# Nanobody substitutions on the helical face of a HEAT repeat protein

A target tyrosine, flanked by an arginine, a leucine and a lysine of the nanobody, marked the modelled binding site on a HEAT repeat domain-containing protein from Pseudomonadota. All structures and outcomes described here were computed, and none was measured.

Target sequence: MINSAEEFMRLRSSQIKLEYDRSALEEVPIEVWYELVNDHPDYRQWVIHNKIVPLEILEYLYKIYSSLKLHIARKRKLSVELFERLSDDPDRYVRSIIAINRKTPLPLLERLMRDKVKDVAKSARRSHAERTKPAAPANNA

Starting nanobody: QVQLVESGGGLVQAGGSLRLSCAASGSRVRLKVRGWYRQAPGKQRELVAAIYPNGNTNYADSVKGRFTLSRDNAKNTVYLQMNSLKPEDTAVYYCNVMTIRDYWGQGTQVTVSS

Predicted complex (target, then binder):
Amino acid sequence: MINSAEEFMRLRSSQIKLEYDRSALEEVPIEVWYELVNDHPDYRQWVIHNKIVPLEILEYLYKIYSSLKLHIARKRKLSVELFERLSDDPDRYVRSIIAINRKTPLPLLERLMRDKVKDVAKSARRSHAERTKPAAPANNA
Amino acid sequence: QVQLVESGGGLVQAGGSLRLSCAASGSRVRLKVRGWYRQAPGKQRELVAAIYPNGNTNYADSVKGRFTLSRDNAKNTVYLQMNSLKPEDTAVYYCNVMTIRDYWGQGTQVTVSS
């Protein structure tokens, strides 16, 4: 567990793989997450990069720091509310990332298949076809 | 769960002053952005001012120089000092804790007579 913002920032900025990997993989207390996102702008994307960052923190970043929406949209572990808002974002690049995100709820993906921007709709149709494809027959390999 | 209570609204003459207060209780409020919004009849709710946990503030252009947002962390309370009030400041004022779902107070009416 990483127990301070200073420790998180040191680990993330390290050139040692074991150390910067810890910043991506370890738990951090919620109060430390808030300190990082509020007080340390250069580390906000690395908070998003952490594999176990709480949904509460991603939702806060989405609401307060909209420049990070593209980074947030790539996360597989998003709340339903985040998926809904990102799928309806005015920025077509945000919607395109959600269209290719493998965890996007199927009802939202189905809406994106009819997106006003053709590239978004095409990506959503491709993703939908791949995710709803019947299982291949079993092979004796 | 967040509970917010606004107070300090009322009727004031143009050029006058009011101070709005928003007491908050609930999960991790002091770690989040706090703000004031307002809504005039027939108009959309708009941001008036926001204060960040580090103390930085942001104001709508229409209120810059007239309104000052401040905070008392010991009381979990934010204050909006409104000076040089104009009739166009007439609205219901709502305090807010900025989350993805937003927590709102009940609102307090501010009426500025000409």

Residues are numbered sequentially along each chain, not by an antibody scheme. The tyrosine was target Tyr34, met by Arg28, Leu31 and Lys32 of the binder's first binding loop, CDR1. In CDR2, Pro53 rested against target Asn38, while CDR3 reached from target Lys63 across to Arg85. Each mutant was made from, and compared with, the best design at that point, called the parent sequence.

## Loop contacts from target Tyr34 to Glu81

The Thr99→Leu/Arg101→Lys mutant ranked lower than the starting design. These CDR3 residues had only grazed target Lys63 and Glu81, respectively. The mutant could not be placed reliably on the target, and such light contacts did not explain the decline.

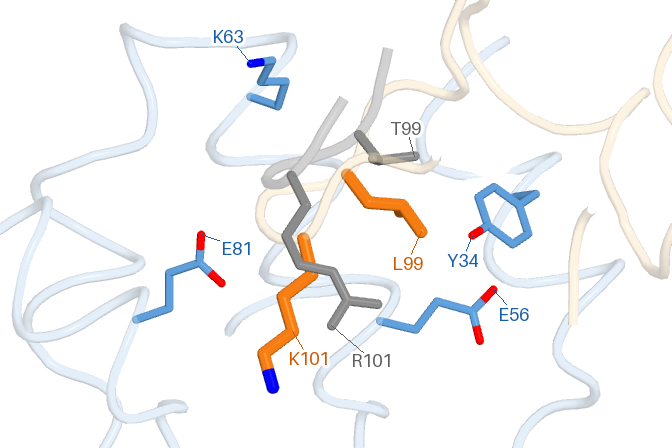
Thr99→Leu/Arg101→Lys, with old side chains in gray, new ones in orange, and target Tyr34, Glu56, Lys63 and Glu81 in blue. Only one of the repeated predictions is pictured each time, with dashes for its possible hydrogen bonds; only those that persist from model to model count as bonds in the text.

Leu31→Pro/Lys32→Thr, in CDR1, was predicted to be severely damaging. Binder Leu31 had lain against target Glu31 and Tyr34, its backbone hydrogen-bonded to Asn38. Binder Lys32 had contacted target Tyr34 and Tyr60 and formed a salt bridge with Glu56. No dependable binding geometry emerged. Proline restricts the backbone and threonine lacks lysine's reach and charge, so either could have been responsible.

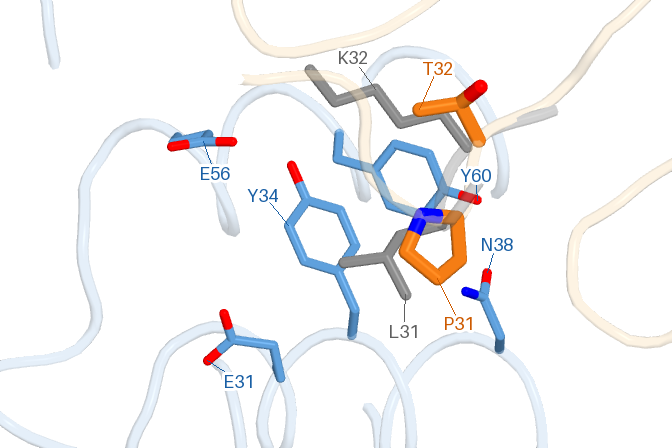
Leu31→Pro/Lys32→Thr overlaid on the parent's pose, with target Glu31, Tyr34, Asn38, Glu56 and Tyr60.

Asn54→Phe, in CDR2, lowered the ranking. The asparagine had made glancing contact with target Asp39, and the mutant's placement was uncertain. A large nonpolar ring was plausibly a poor neighbour for a carboxylate.

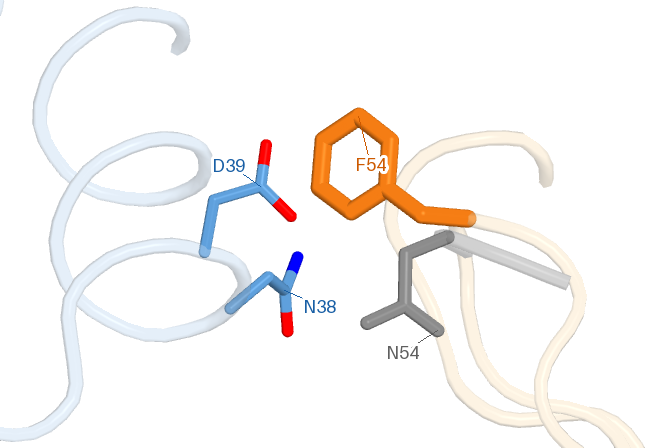
Asn54→Phe overlaid on the parent's pose, with target Asn38 and Asp39.

With Thr99→Asn/Arg101→Ile, the design ranked lower and had no well-defined position on the target. Isoleucine removed a positive charge near target Glu81, but the earlier mutant at these positions had kept that charge and also declined. Charge alone therefore could not account for both results.

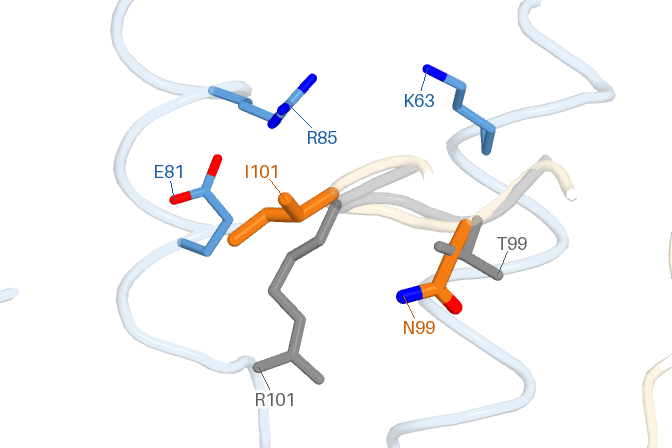
Thr99→Asn/Arg101→Ile with target Lys63, Glu81 and Arg85.

## CDR2 and the tip of CDR3

Asn56→Arg was predicted to be strongly advantageous. The CDR2 asparagine had had no steady partner, whereas arginine hydrogen-bonded to the backbone of target Asn38 and formed a salt bridge with Asp39. Its length and positive charge probably let it reach an acidic spot that asparagine could not. Binder Tyr52 also settled against target Asn38, while binder Val33 lost contact with target Ile64. This mutant became the parent sequence.

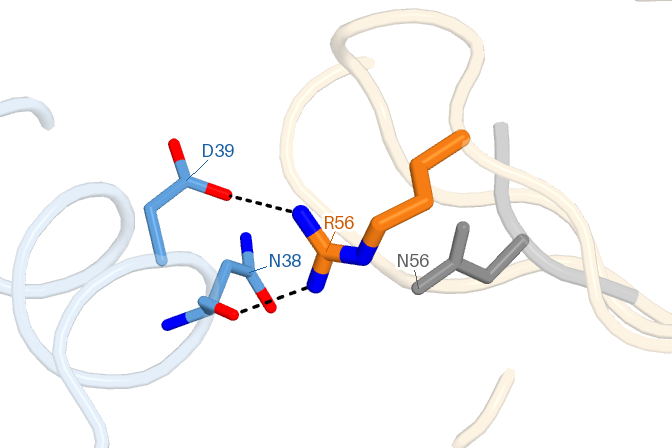
Asn56→Arg with target Asn38 and Asp39.

In CDR3, Ile100→Leu ranked below the new parent sequence. The isoleucine had nestled among target Glu59, Tyr62, Glu81, Leu82 and Arg85, with a backbone hydrogen bond to Arg85. Leucine kept all of this except the Glu81 contact, suggesting that the position of the side chain's branch mattered to the fit. Elsewhere, binder Arg56 came close to the like-charged target Arg44, a possible further cost.

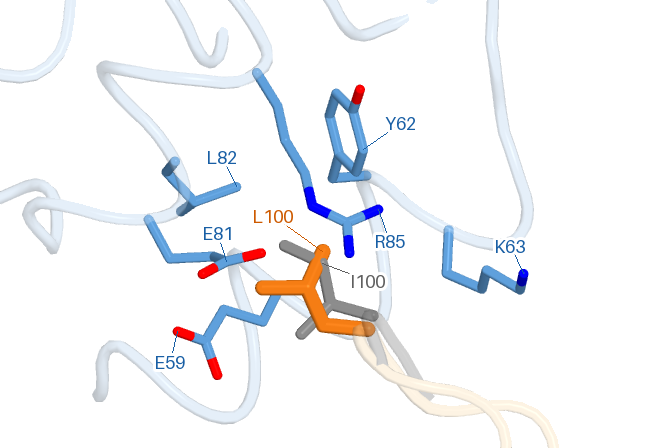
Ile100→Leu with target Glu59, Tyr62, Lys63, Glu81, Leu82 and Arg85.

The Pro53→Tyr mutant ranked far lower. The CDR2 proline had rested on target Asn38, and with tyrosine the complex could not be modelled with confidence. Proline limits backbone motion, so its replacement may have altered the loop's shape as well as that contact.

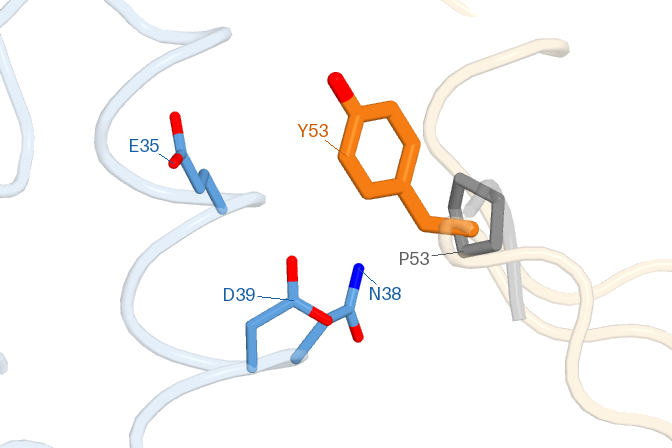
Pro53→Tyr with target Glu35, Asn38 and Asp39.

## Between target Asn38 and Ile64

Val33→Ile/Thr57→Ala ranked higher, and both substitutions were carried forward. In CDR1, Ile33 kept valine's backbone hydrogen bond to target Tyr60 and restored contact with target Ile64, probably because its extra carbon reached that nonpolar side chain more readily. Position 57 of CDR2 had no steady target contact before or after. This mutant alone could not apportion the gain.

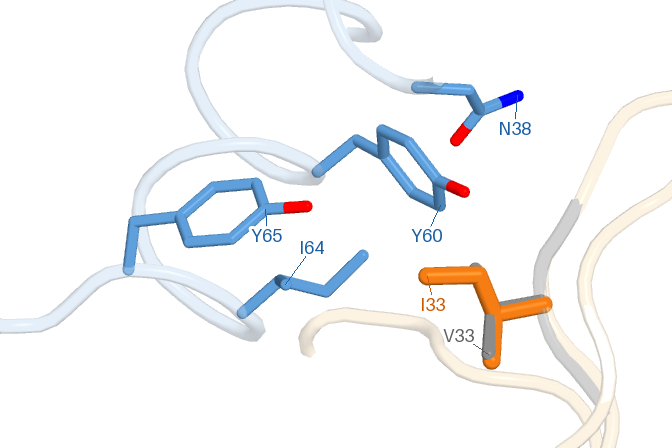
Val33→Ile with target Asn38, Tyr60, Ile64 and Tyr65.

Pro53→Arg was predicted to be highly damaging. A long, charged side chain replaced the compact ring against target Asn38, and no reliable pose was found. Although target Asp39 lay nearby, the benefit of arginine at binder position 56 did not extend to this position.

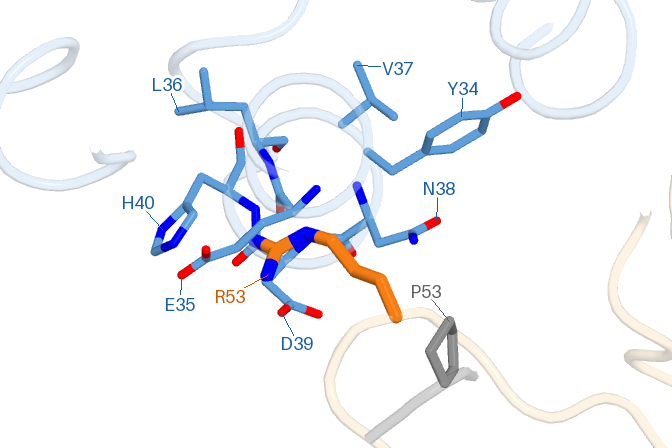
Pro53→Arg overlaid on the parent's pose, with target residues Tyr34 through His40.

Pro53→Ala placed the design far below the parent sequence, with its binding geometry unresolved. Alanine was unlikely to crowd target Asn38, so excess bulk could not explain every result here. Loss of proline's ring and backbone constraint was a better fit to the alanine, arginine and tyrosine results together.

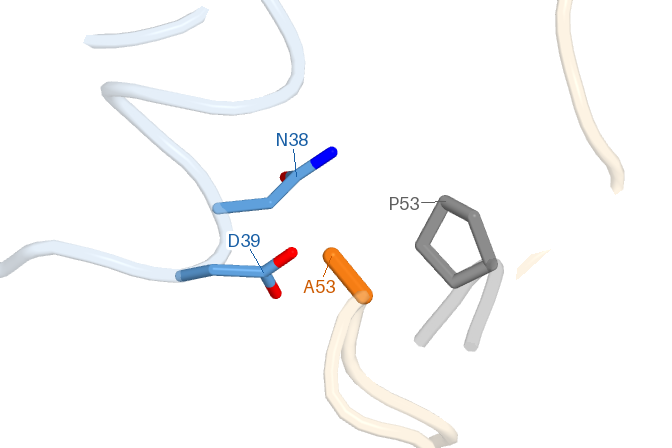
Pro53→Ala overlaid on the parent's pose, with target Asn38 and Asp39.

The Pro53→Arg/Arg101→Lys mutant ranked much lower and gave no trustworthy model of the complex. In the parent sequence, binder Pro53 still met target Asn38, and binder Arg101 by now formed a salt bridge with target Glu81. Pro53→Arg alone had caused a large drop, so the lysine's effect could not be judged.

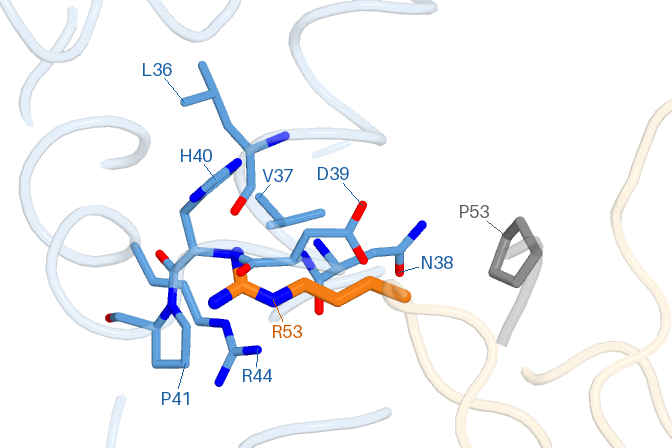
Pro53→Arg overlaid on the parent's pose, with target Leu36 through Pro41 and Arg44.

## CDR1 along target Tyr34 and Tyr60

For Lys32→Leu, the predicted effect was severely damaging. Leucine still lay against target Tyr34 and Tyr60, and the lysine's original salt bridge to target Glu56 was already absent from the parent's model. The contact that disappeared was in CDR3, the salt bridge from binder Arg101 to target Glu81. Lysine's charge may have suited this acidic surface even without a direct partner, but the local contacts did not explain the large drop.

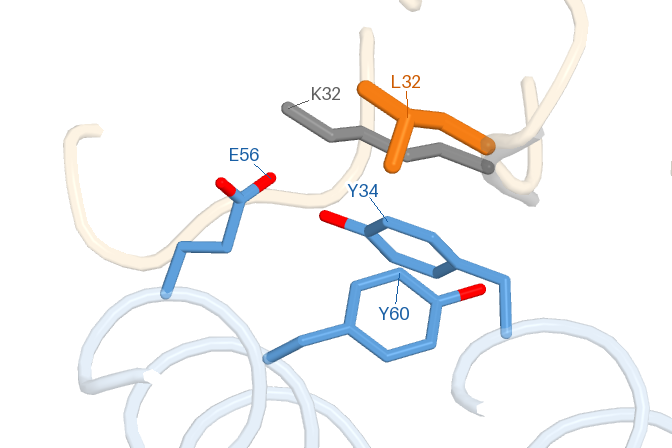
Lys32→Leu with target Tyr34, Glu56 and Tyr60.

Arg34→Met was predicted to be advantageous and joined the parent sequence. Neither side chain at this CDR1 position touched the target consistently, so contacts offered no explanation. An indirect effect within the nanobody was possible.

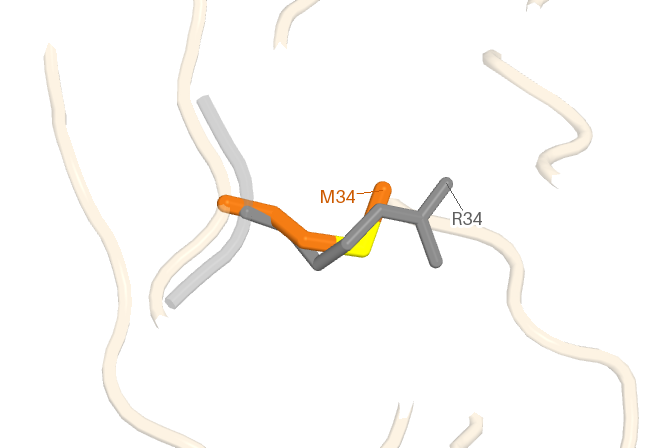
Arg34→Met, with no target residue close enough to be drawn.

Ile33→Tyr/Asn54→Lys ranked far lower. Binder Tyr33 kept the backbone hydrogen bond to target Tyr60 and leaned on both that residue and Ile64. Binder Lys54 replaced a hydrogen bond to target Asp39 with salt bridges to Glu35 and Asp39, and binder Tyr52 gained a hydrogen bond to target Tyr65. However, binder Met98 lost contact with target Lys63, and binder Arg56 approached the positive target Arg44. The new interactions may have come at the expense of the wider fit, although neither substitution could be singled out.

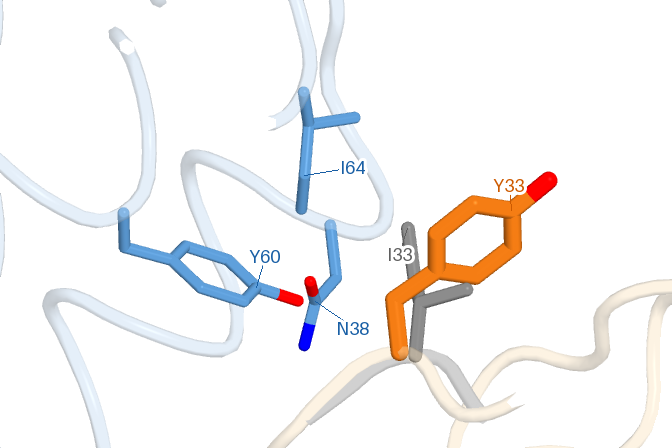
Ile33→Tyr with target Asn38, Tyr60 and Ile64.

The reversion Ile33→Val ranked lower than the parent sequence. Valine preserved the backbone hydrogen bond to target Tyr60 but no longer reached Ile64, and a new hydrogen bond from binder Tyr52 to target Tyr65 did not compensate. Because binder Ala57 was retained, this mutant showed that isoleucine had a predicted benefit of its own.

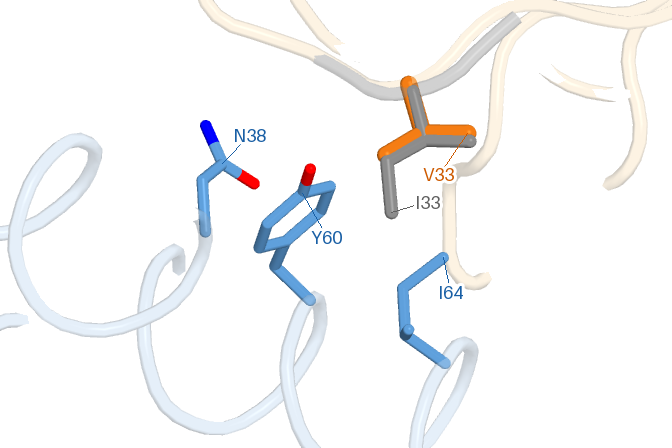
Ile33→Val with target Asn38, Tyr60 and Ile64.

Leu31→Met/Ile33→Val was predicted to be damaging. Methionine reproduced leucine's contacts with target Glu31, Tyr34 and Asn38, and here valine retained both the hydrogen bond to target Tyr60 and the contact with Ile64. The contacts thus left the decline unexplained. Valine alone had lowered the ranking, so methionine was not necessarily at fault.

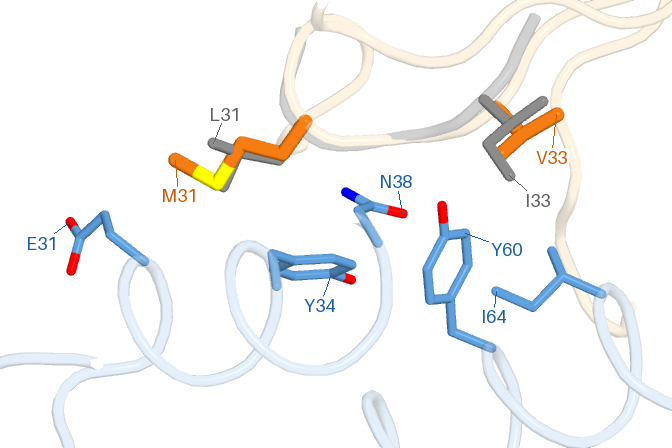
Leu31→Met/Ile33→Val with target Glu31, Tyr34, Asn38, Tyr60 and Ile64.

## Around the target's acidic residues

Arg28→Tyr/Asn54→Asp ranked far below the parent sequence. Binder Arg28 had contacted target Ile30 and formed a salt bridge with Glu56. Tyrosine touched both residues and target Tyr34, but could not supply the charge. Binder Asp54 put a negative charge beside target Asp39, where asparagine had made a hydrogen bond. Either change could have weakened the electrostatic match, even though binder Arg56 regained a salt bridge to target Asp39 that had lapsed in the parent's model.

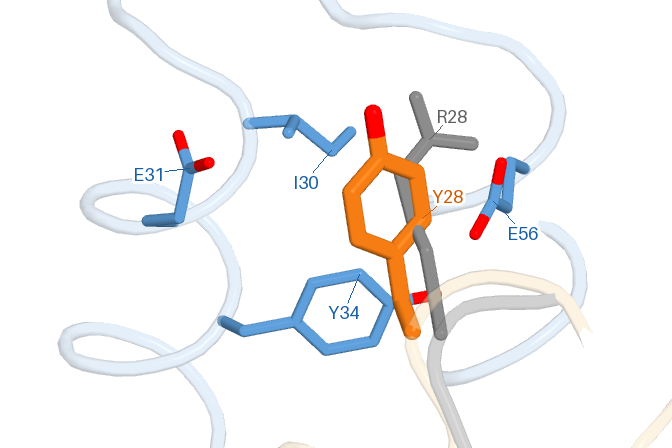
Arg28→Tyr with target Ile30, Glu31, Tyr34 and Glu56.

Thr99→Asp/Ile100→Gly was predicted to be strongly damaging, and the nanobody's placement became uncertain. Glycine removed the side chain that had sat against target Tyr62, Leu82 and their neighbours, and probably loosened CDR3. That was a plausible cause, but the aspartate, which replaced a marginal contact with target Lys63, was not tested alone.

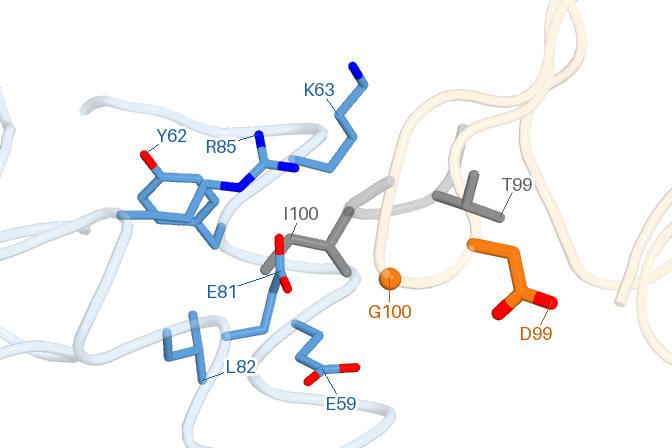
Thr99→Asp/Ile100→Gly overlaid on the parent's pose, with target Glu59, Tyr62, Lys63, Glu81, Leu82 and Arg85.

## The interface as a whole

The best design carried Val33→Ile/Arg34→Met/Asn56→Arg/Thr57→Ala. It ranked far higher than the starting nanobody, and its interface was predicted with confidence.

Final nanobody: QVQLVESGGGLVQAGGSLRLSCAASGSRVRLKIMGWYRQAPGKQRELVAAIYPNGRANYADSVKGRFTLSRDNAKNTVYLQMNSLKPEDTAVYYCNVMTIRDYWGQGTQVTVSS

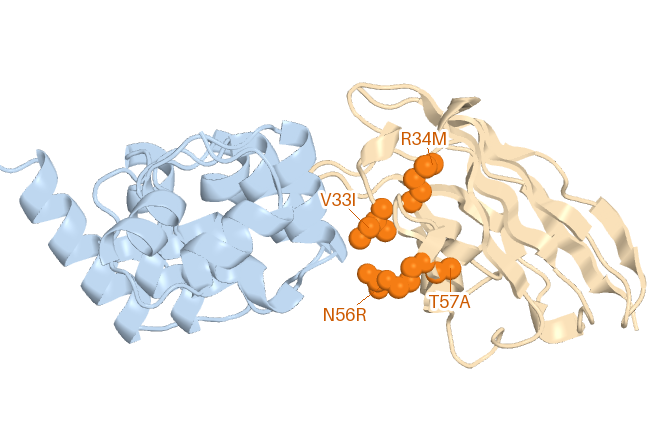
The final complex, with the target in pale blue, the binder in pale orange and side chains that differ from the start as orange spheres.

The predictions favored closely fitted nonpolar side chains alongside charges complementary to a largely acidic site. In CDR1, this meant Arg28 paired with target Glu56, Leu31 against target Tyr34, and Lys32 along target Tyr34 and Tyr60. Binder position 33 did better with isoleucine than valine beside target Ile64, and binder Met34 helped without a steady contact. In CDR3, Ile100 was preferred to leucine against target Tyr62 and Leu82. Around it, binder Met98 covered target Lys63 and Ile64, while binder Arg101 and Asp102 paired with target Glu81 and Lys63, respectively, although these supporting residues were not tested singly.

In CDR2, the predictions favored proline at position 53 against target Asn38, a neutral, polar asparagine at 54 beside target Asp39, and arginine at 56. That arginine gave the largest gain, although its initial contacts did not persist in the final model. The clearest changes to avoid were replacing binder Pro53 and exchanging Lys32 for leucine, followed by phenylalanine at 54. Double mutants that placed a charge at 54, altered Thr99 together with Arg101, or removed the Ile100 side chain were also disfavored.